The target was a TfoX/Sxy family protein from an Actinomycetes bacterium.

Target sequence: MTDEPEAYRRLVEALLASDPAVSEAQMMGMPSLKLGSKMFGGLTGGHLVLRIGRGRAGELIESGRAKPFDPSGRDRPMKDWAMFPEPDDDWLALAEEAKGQTL

Starting minibinder sequence: FKAVEILRKYFDNFLKNNKDDEDAVQEGILMLANMSYKFKKHEKEIIKDGKISKKESKELLKEMEKIMKRLLDRDEELKKRQ

Predicted starting complex, target first:
């Protein structure tokens, strides 16, 4: 919470205000975003990660808008997730895409 | 080393209870990645404070790597069942 980028806090507030099915949780100190019981995003390793689907994640990574989410650091990316290391005006739109994939 | 045993037991139980739940497995992966990040960020302070040794820090990080491999292997296994 205290180590969060301000852009992440703004993103969460916008999502919570617009969709009552969205909730924020803490998973052993990791901020996460859920639609019902299903996690579609969070802040891990100091970076926004979104469950945005394999095809869309690939597009974002190829275009340089996202990086692979590789939690082991050993080239084993979770292909349906993408990592966003830098705050971006598009985070809300991207999070809405991830939320839509979770439905 | 007790911290390693506690971590191992926690994730052994986590996998046992959630082994067929793809969403839960992915949640565990993100959770462990964040735990590893936070530990690495504060590692020098924790060692300087005498709370753990340098050797114990290496053991803990190695165990986290082993657990991450187990979680990622399980995630891939569940995806193949689709």
């Amino acid at each position: 919470m205290t180590d969060e980028p301000e852009a992440y806090r703004r993103l969460v507030e916008a999502l919570l205000a617009s969709d009552p099915a969205v909730s924020e949780a803490q998973m052993m100190g990791m901020p996460s975003l859920k639609l019902g019981s299903k996690m579609f995003g969070g802040l891990t390793g100091g970076h926004l990660v979104l469950r945005i689907g394999r095809g869309r994640a690939g597009e974002l990574i190829e275009s340089g808008r996202a990086k692979p989410f590789d939690p082991s650091g050993r080239d084993r990316p979770m292909k349906d997730w993408a990592m966003f290391p830098e705050p971006d005006d598009d985070w809300l739109a991207l999070a809405e895409e991830a939320k839509g994939q979770t439905l | 080393f007790k911290a390693v045993e506690i971590l191992r037991k926690y994730f052994d139980n986590f996998l046992k209870n959630n082994k067929d739940d793809e969403d839960a497995v992915q949640e565990g992966i993100l959770m462990l990645a964040n735990m590893s990040y936070k530990f690495k960020k504060h590692e020098k302070e924790i060692i300087k404070d005498g709370k753990i040794s340098k050797k114990e820090s290496k053991e803990l990080l190695k165990e986290m790597e082993k657990i991450m491999k187990r979680l990622l292997d399980r995630d891939e296994e569940l995806k193949k069942r689709q």

All structures described here, and all gains, losses and unchanged outcomes, are computational estimates rather than measurements.

## Round 1: Position 27

E27L was predicted to leave binding about the same. In the binder's second helix, Glu27 lay against the target's Met27 and Met39, and leucine touched the same methionines. A more hydrophobic side chain brought no evident benefit, and the starting design remained the running best.

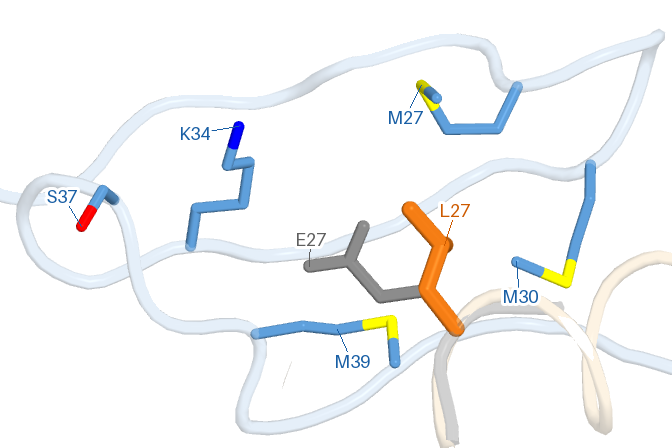
E27L near target Met27 and Met39, with the old side chain in gray, the new one in orange and target residues in blue. Throughout, dashed lines are the polar contacts of just the one model drawn; the description keeps to bonds found in a majority of the models.

## Round 2: Positions 26 and 30

Q26K/L30Q was predicted to weaken binding greatly. In helix 2, Gln26 had hydrogen-bonded to target Asp80 and Trp81, while Leu30 sat among target Met30, Met39, Phe69, Met78 and Trp81. The variant could not be placed reliably on the target, so its contacts are unknown. Burying a polar amide in that hydrophobic pocket would plausibly be costly, although the lysine may also have contributed.

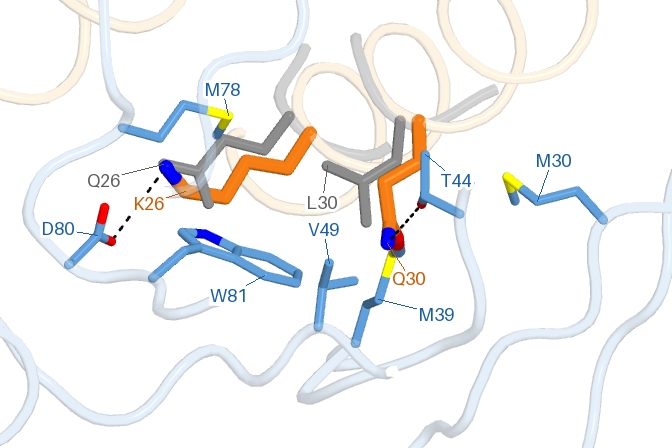
Q26K/L30Q with target Met30, Met39, Met78, Asp80 and Trp81.

## Round 3: Positions 30 and 37

Weaker binding was predicted for L30V/Y37P. Valine kept much of the pocket contact but lost target Met78 and the backbone hydrogen bond with target Thr44. Further along helix 2, proline gave up the contact Tyr37 had made with target Gly45, and binder Asn34 also lost its hold on Thr44. An underfilled pocket, a helix distorted by proline, or both could account for the result.

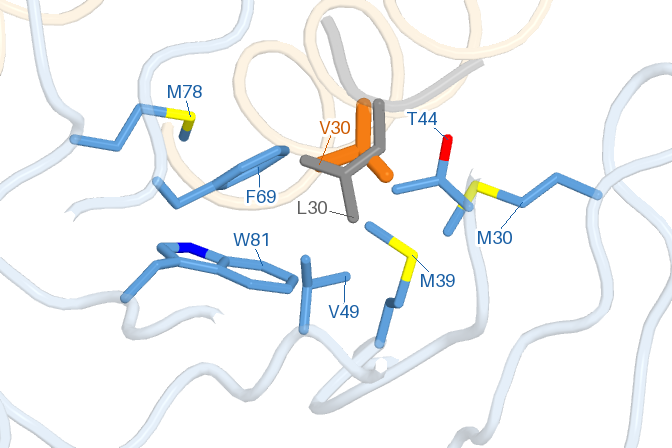
L30V among target Met30, Met39, Phe69, Met78 and Trp81.

## Round 4: Positions 10, 23 and 31

Y10F/D23S/M31L had little effect on predicted binding. In helix 1, phenylalanine lost the contact Tyr10 had made with target Met28. In helix 2, serine gave up the salt bridges from Asp23 to target Lys38 and Arg51, while Leu31 preserved the methionine's packing against target Met27 and Met28. The lost interactions appeared dispensable in this combination, which was not carried forward.

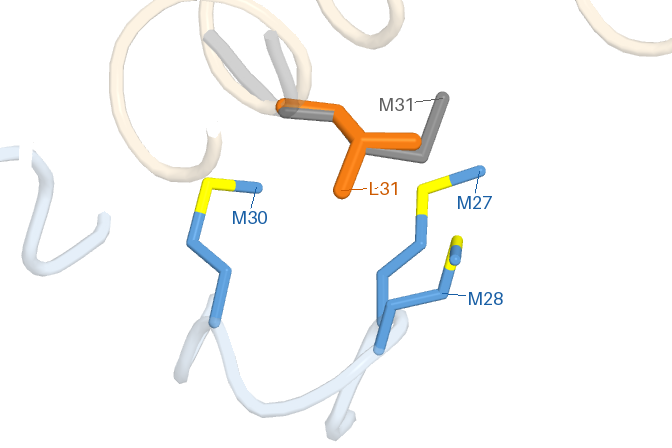
M31L beside target Met27, Met28 and Met30.

## Round 5: Position 72

L72H alone was predicted to weaken binding. Leu72, in helix 3, had rested against target Arg76; histidine kept that contact and also reached target Pro71. The contacts do not explain the decline, though a polar ring may suit the nonpolar parts of this loop less well than leucine.

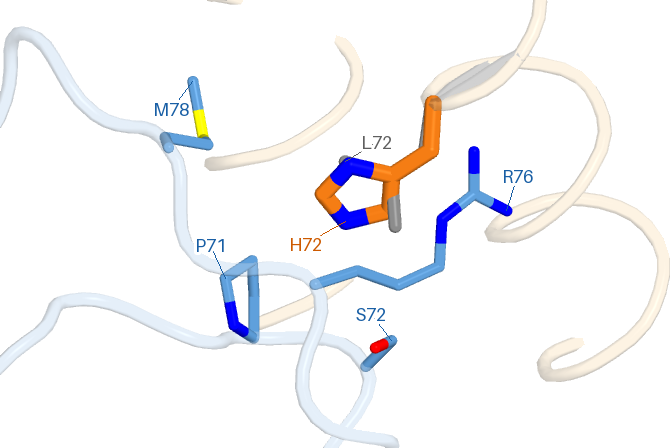
L72H near target Pro71, Ser72, Arg76 and Met78.

## Round 6: Positions 65, 68 and 79

Predicted binding was essentially unchanged by E65R/M68A/K79Y, all in helix 3. Arg65 replaced a salt bridge to target Arg74 with a like-charge pairing. Ala68 only grazed target Ser72, where methionine had covered both Pro71 and Ser72. Tyr79 exchanged the lysine's salt bridge to target Asp80 for contact with target Arg54. This tolerance suggested that the original contacts were secondary, and the starting design remained the running best.

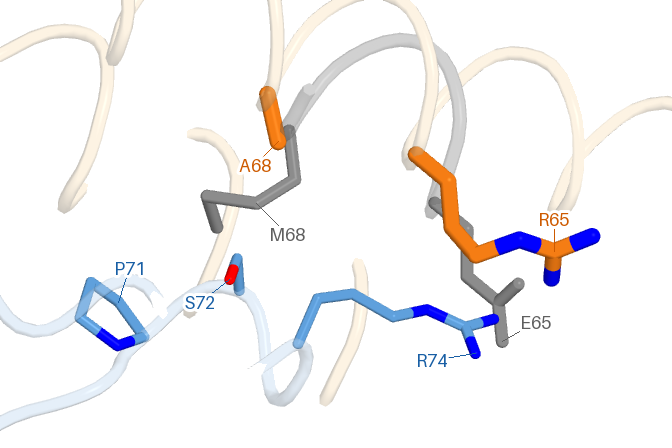
E65R/M68A facing target Pro71, Ser72 and Arg74.

## Round 7: Position 34

N34V was predicted to be roughly neutral and was not retained. Asn34, in helix 2, had formed hydrogen bonds with target Thr44 and Gly45. Valine lost these, kept contact with target Met30 and added target Met28. Nonpolar packing may have compensated for the missing polar interactions.

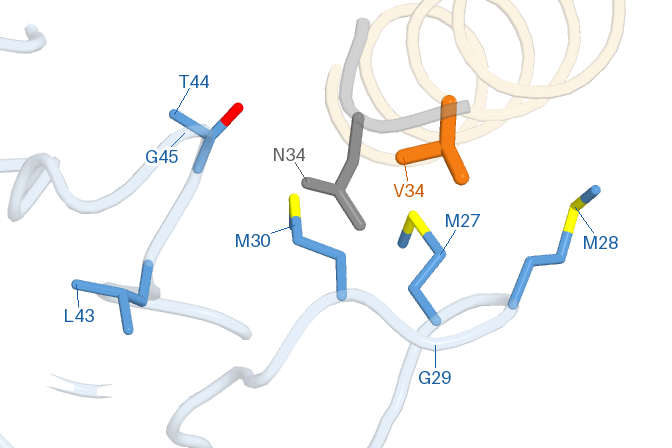
N34V with target Met28, Met30, Thr44 and Gly45.

## Round 8: Positions 26 and 75

Q26E/D75Y was predicted to strengthen binding and became the running best. Like glutamine, Glu26 packed against target Met78 and hydrogen-bonded to target Trp81. It added a salt bridge to target Arg51, although the former hydrogen bond to target Asp80 became a like-charge pairing. In helix 3, Asp75 had made no stable contact, whereas Tyr75 reached Met78. The new charge pair and the aromatic cover for the methionine were both plausible contributors, but neither was tested alone.

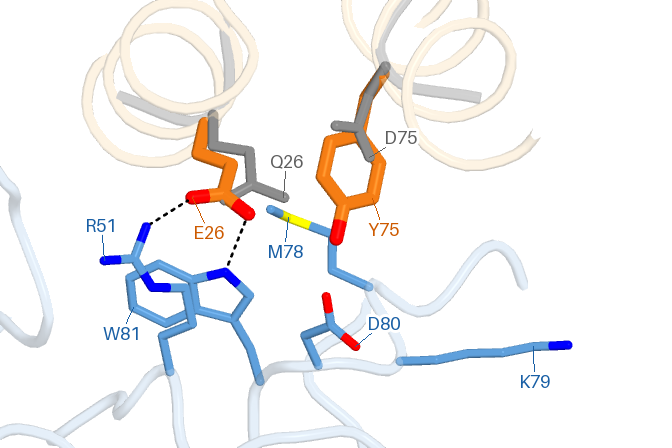
Q26E/D75Y around target Arg51, Met78, Asp80 and Trp81.

## Round 9: Positions 26, 29 and 79

Relative to the new running best, E26Y/I29V/K79R was predicted to weaken binding. Tyr26 hydrogen-bonded to target Asp80 but lost the salt bridge to target Arg51 and the hydrogen bond to target Trp81; binder Glu22 paired with Arg51 instead. Val29, in helix 2, still touched target Pro71 and Met78, and Arg79 kept the salt bridge to Asp80. The altered polar contacts or the smaller side chain at 29 may have been responsible.

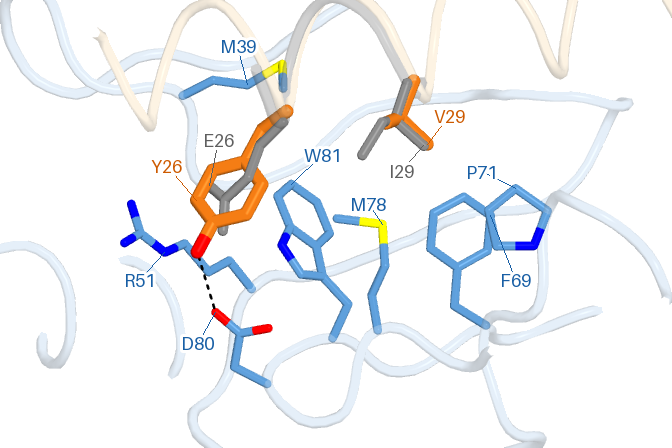
E26Y/I29V near target Arg51, Pro71, Met78, Asp80 and Trp81.

## Round 10: Position 33

A33H was predicted to strengthen binding. Ala33, in helix 2, had made only glancing contact with target Thr44 and Pro71. Histidine packed against both, reached target Phe69 and hydrogen-bonded to Thr44. Its ring probably filled unused space while offering a polar partner to the threonine. This single substitution joined Q26E/D75Y in the running best.

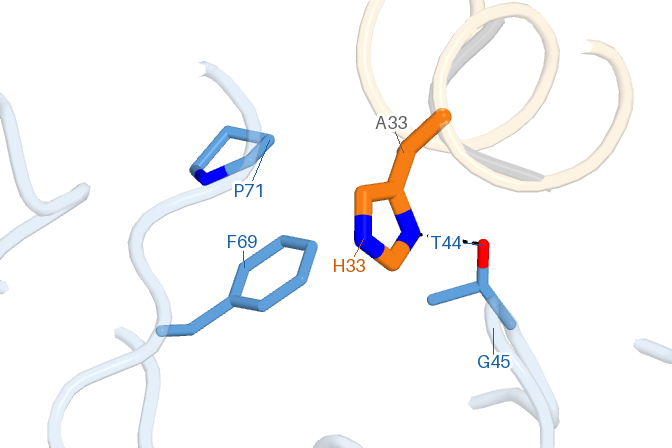
A33H between target Thr44, Phe69 and Pro71.

## Round 11: Positions 33 and 73

H33G/D73E was predicted to weaken binding sharply. Glycine lost the histidine's hydrogen bond and most of its packing, scarcely reaching target Thr44 and Pro71; it also tends to destabilize helices. In helix 3, Glu73 failed to preserve the aspartate's salt bridge to target Arg76. Losing His33 probably mattered, given round 10, but the two effects were not separated.

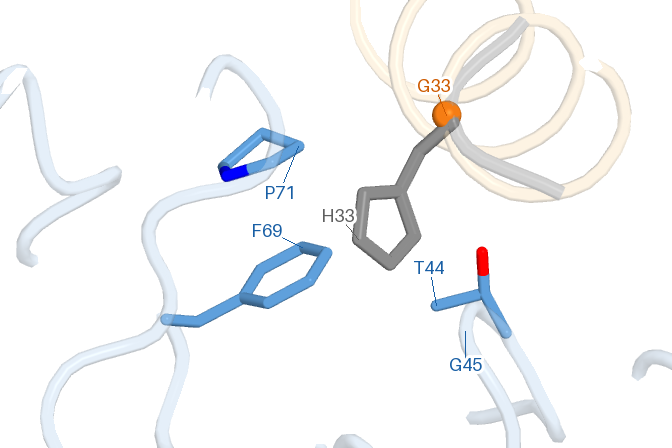
H33G opposite target Thr44, Phe69 and Pro71.

## Round 12: Positions 23, 26 and 75

For D23E/E26I/Y75A, the prediction was weaker binding. Glu23 kept the salt bridge to target Arg51, lost the one to target Lys38 and hydrogen-bonded to the backbone of target Met39. Ile26 still lay against target Met78 and Trp81 but could form neither of the glutamate's polar interactions, and Ala75 no longer reached Met78. Both gains in contact from round 8 were thus removed, a likely reason for the decline.

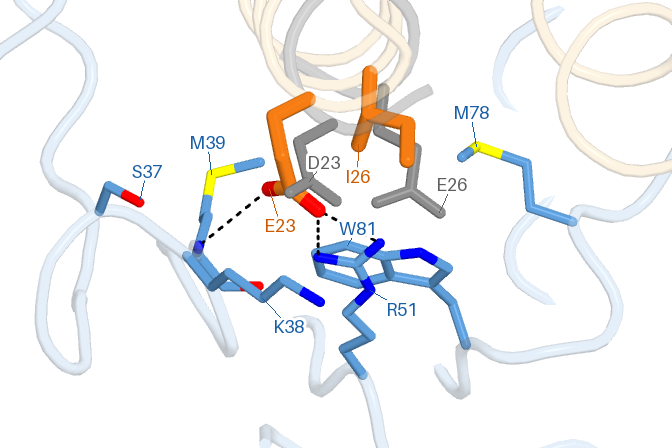
D23E/E26I with target Lys38, Met39, Arg51, Met78 and Trp81.

## Round 13: Positions 29 and 69

A large weakening of binding was predicted for I29W/K69W. Trp29 touched target Pro71 and Met78, as isoleucine had. In helix 3, Trp69 replaced a lysine that lay unfavorably near target Arg76 and packed against both Arg74 and Arg76. These contacts do not account for the loss, although one or both bulky rings may have fitted poorly.

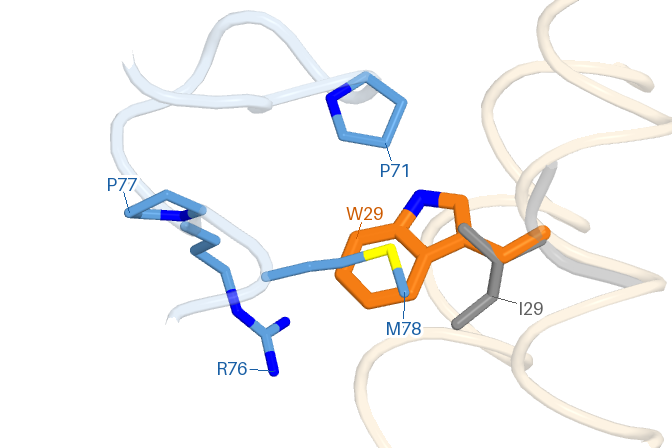
I29W beside target Pro71, Arg76 and Met78.

## Round 14: Position 37

Y37F made no appreciable difference to predicted binding. Both aromatic rings lay against target Gly45 and Gly46, where the absence of side chains leaves the loop backbone accessible. The hydroxyl therefore appeared unnecessary, though the running best kept tyrosine.

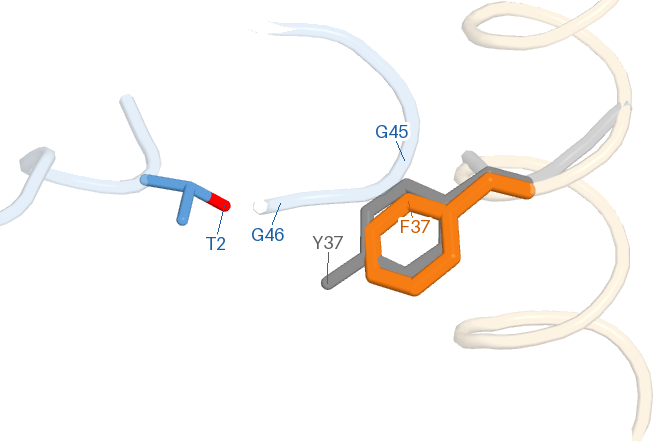
Y37F over target Gly45 and Gly46.

## Round 15: Positions 26 and 30

E26D/L30W was predicted to weaken binding. The shorter Asp26 retained the salt bridge to target Arg51 but lost the hydrogen bond to target Trp81. Trp30 reached target Met27, Gly41 and Gly42 while losing target Met30, Met78 and the backbone hydrogen bond with Thr44. Binder Asn34 also rearranged its contacts. The large ring may have overfilled the pocket, although the aspartate could share responsibility.

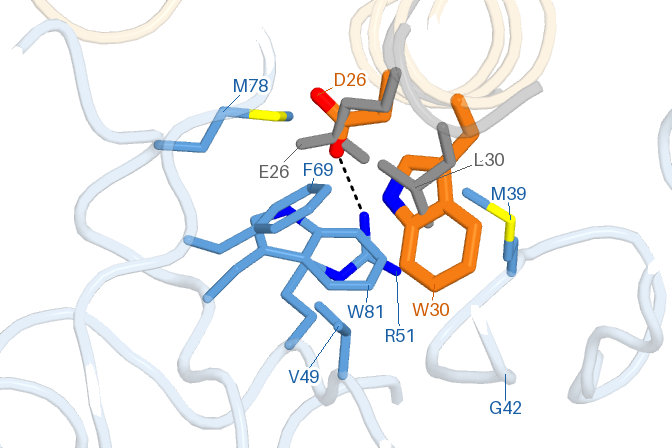
E26D/L30W among target Met39, Gly42, Arg51, Phe69, Met78 and Trp81.

## Round 16: Positions 23 and 76

With D23N/E76D, predicted binding held steady. Asn23 lost the salt bridges to target Lys38 and Arg51 but hydrogen-bonded to the backbone of target Met39, while binder Glu22 gained a bridge to Arg51. In helix 3, Asp76 preserved the glutamate's pairing with target Arg76. As in round 4, a charge at 23 seemed optional. The running best was unchanged.

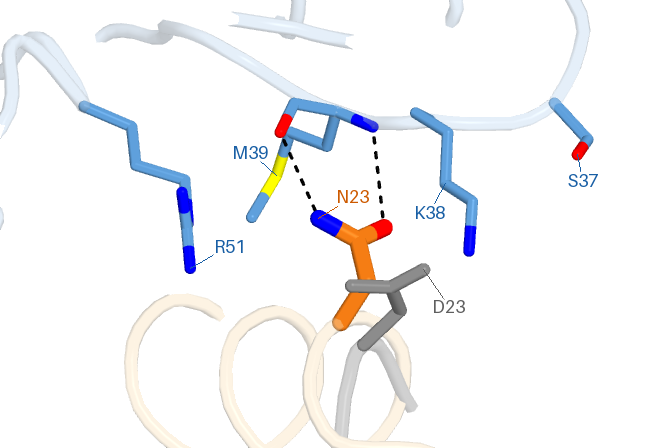
D23N near target Lys38, Met39 and Arg51.

## Round 17: Positions 24, 27 and 64

A24K/E27A/M64F was predicted to strengthen binding and became the running best. Ala27 stayed against target Met27 and Met39 but gave up a salt bridge that the glutamate had made with target Lys34 in the previous running best. Positions 24, in helix 2, and 64, in helix 3, had no stable target contact before or after. The contacts leave the gain unexplained; better helix formation or packing within the binder is one possibility.

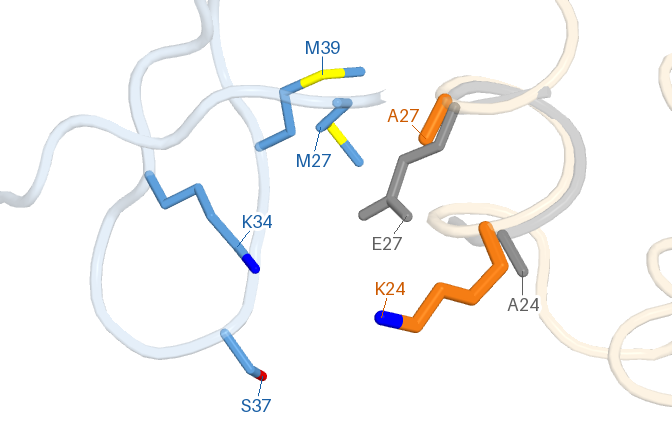
A24K/E27A near target Met27, Lys34 and Met39.

## The resulting design

The best design overall carried A24K/Q26E/E27A/A33H/M64F/D75Y. It was predicted to bind far more strongly than the starting design, with a confidently modelled interface.

Final sequence: FKAVEILRKYFDNFLKNNKDDEDKVEAGILMLHNMSYKFKKHEKEIIKDGKISKKESKELLKEFEKIMKRLLDRYEELKKRQ

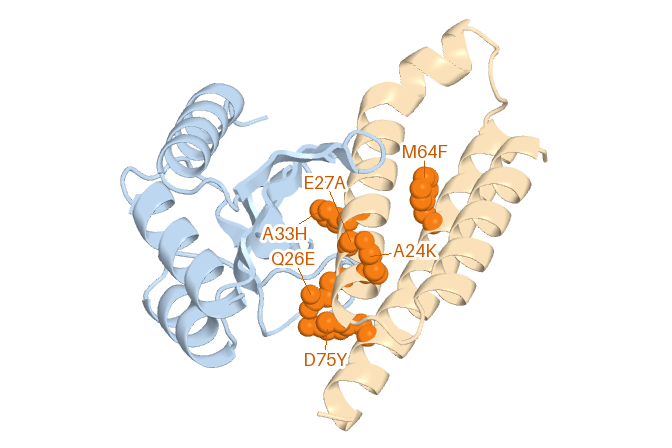
The final complex, with the target in pale blue, the binder in pale orange and side chains that differ from the start as orange spheres.

## What the predictions favor

The predictions favored an interface centered on binder helix 2, with Leu30 in the hydrophobic pocket formed by target Met30, Met39, Val49, Phe69, Met78 and Trp81. Variants with a smaller, larger or polar residue there all fared worse, though each carried a second substitution. The clearest individual gain came from His33, which combined ring packing with a hydrogen bond to target Thr44. Glu26, reaching both target Arg51 and Trp81, was favored together with Tyr75 against target Met78.

Around this core, the better designs kept aliphatic Ile29 and Leu72 against the target loops and an aromatic ring at 37 over target Gly45 and Gly46. Binder positions 23, 27, 31 and 34 accepted the alternatives tried, and several salt bridges could be lost without a predicted penalty.

The predictions argued against histidine at 72 and, less directly, against glycine at 33, proline at 37, paired tryptophans at 29 and 69, and residues at 26 that lost the hydrogen bond to target Trp81. Side chains matched to their sites in size and polarity generally did better than those that merely touched more of the target.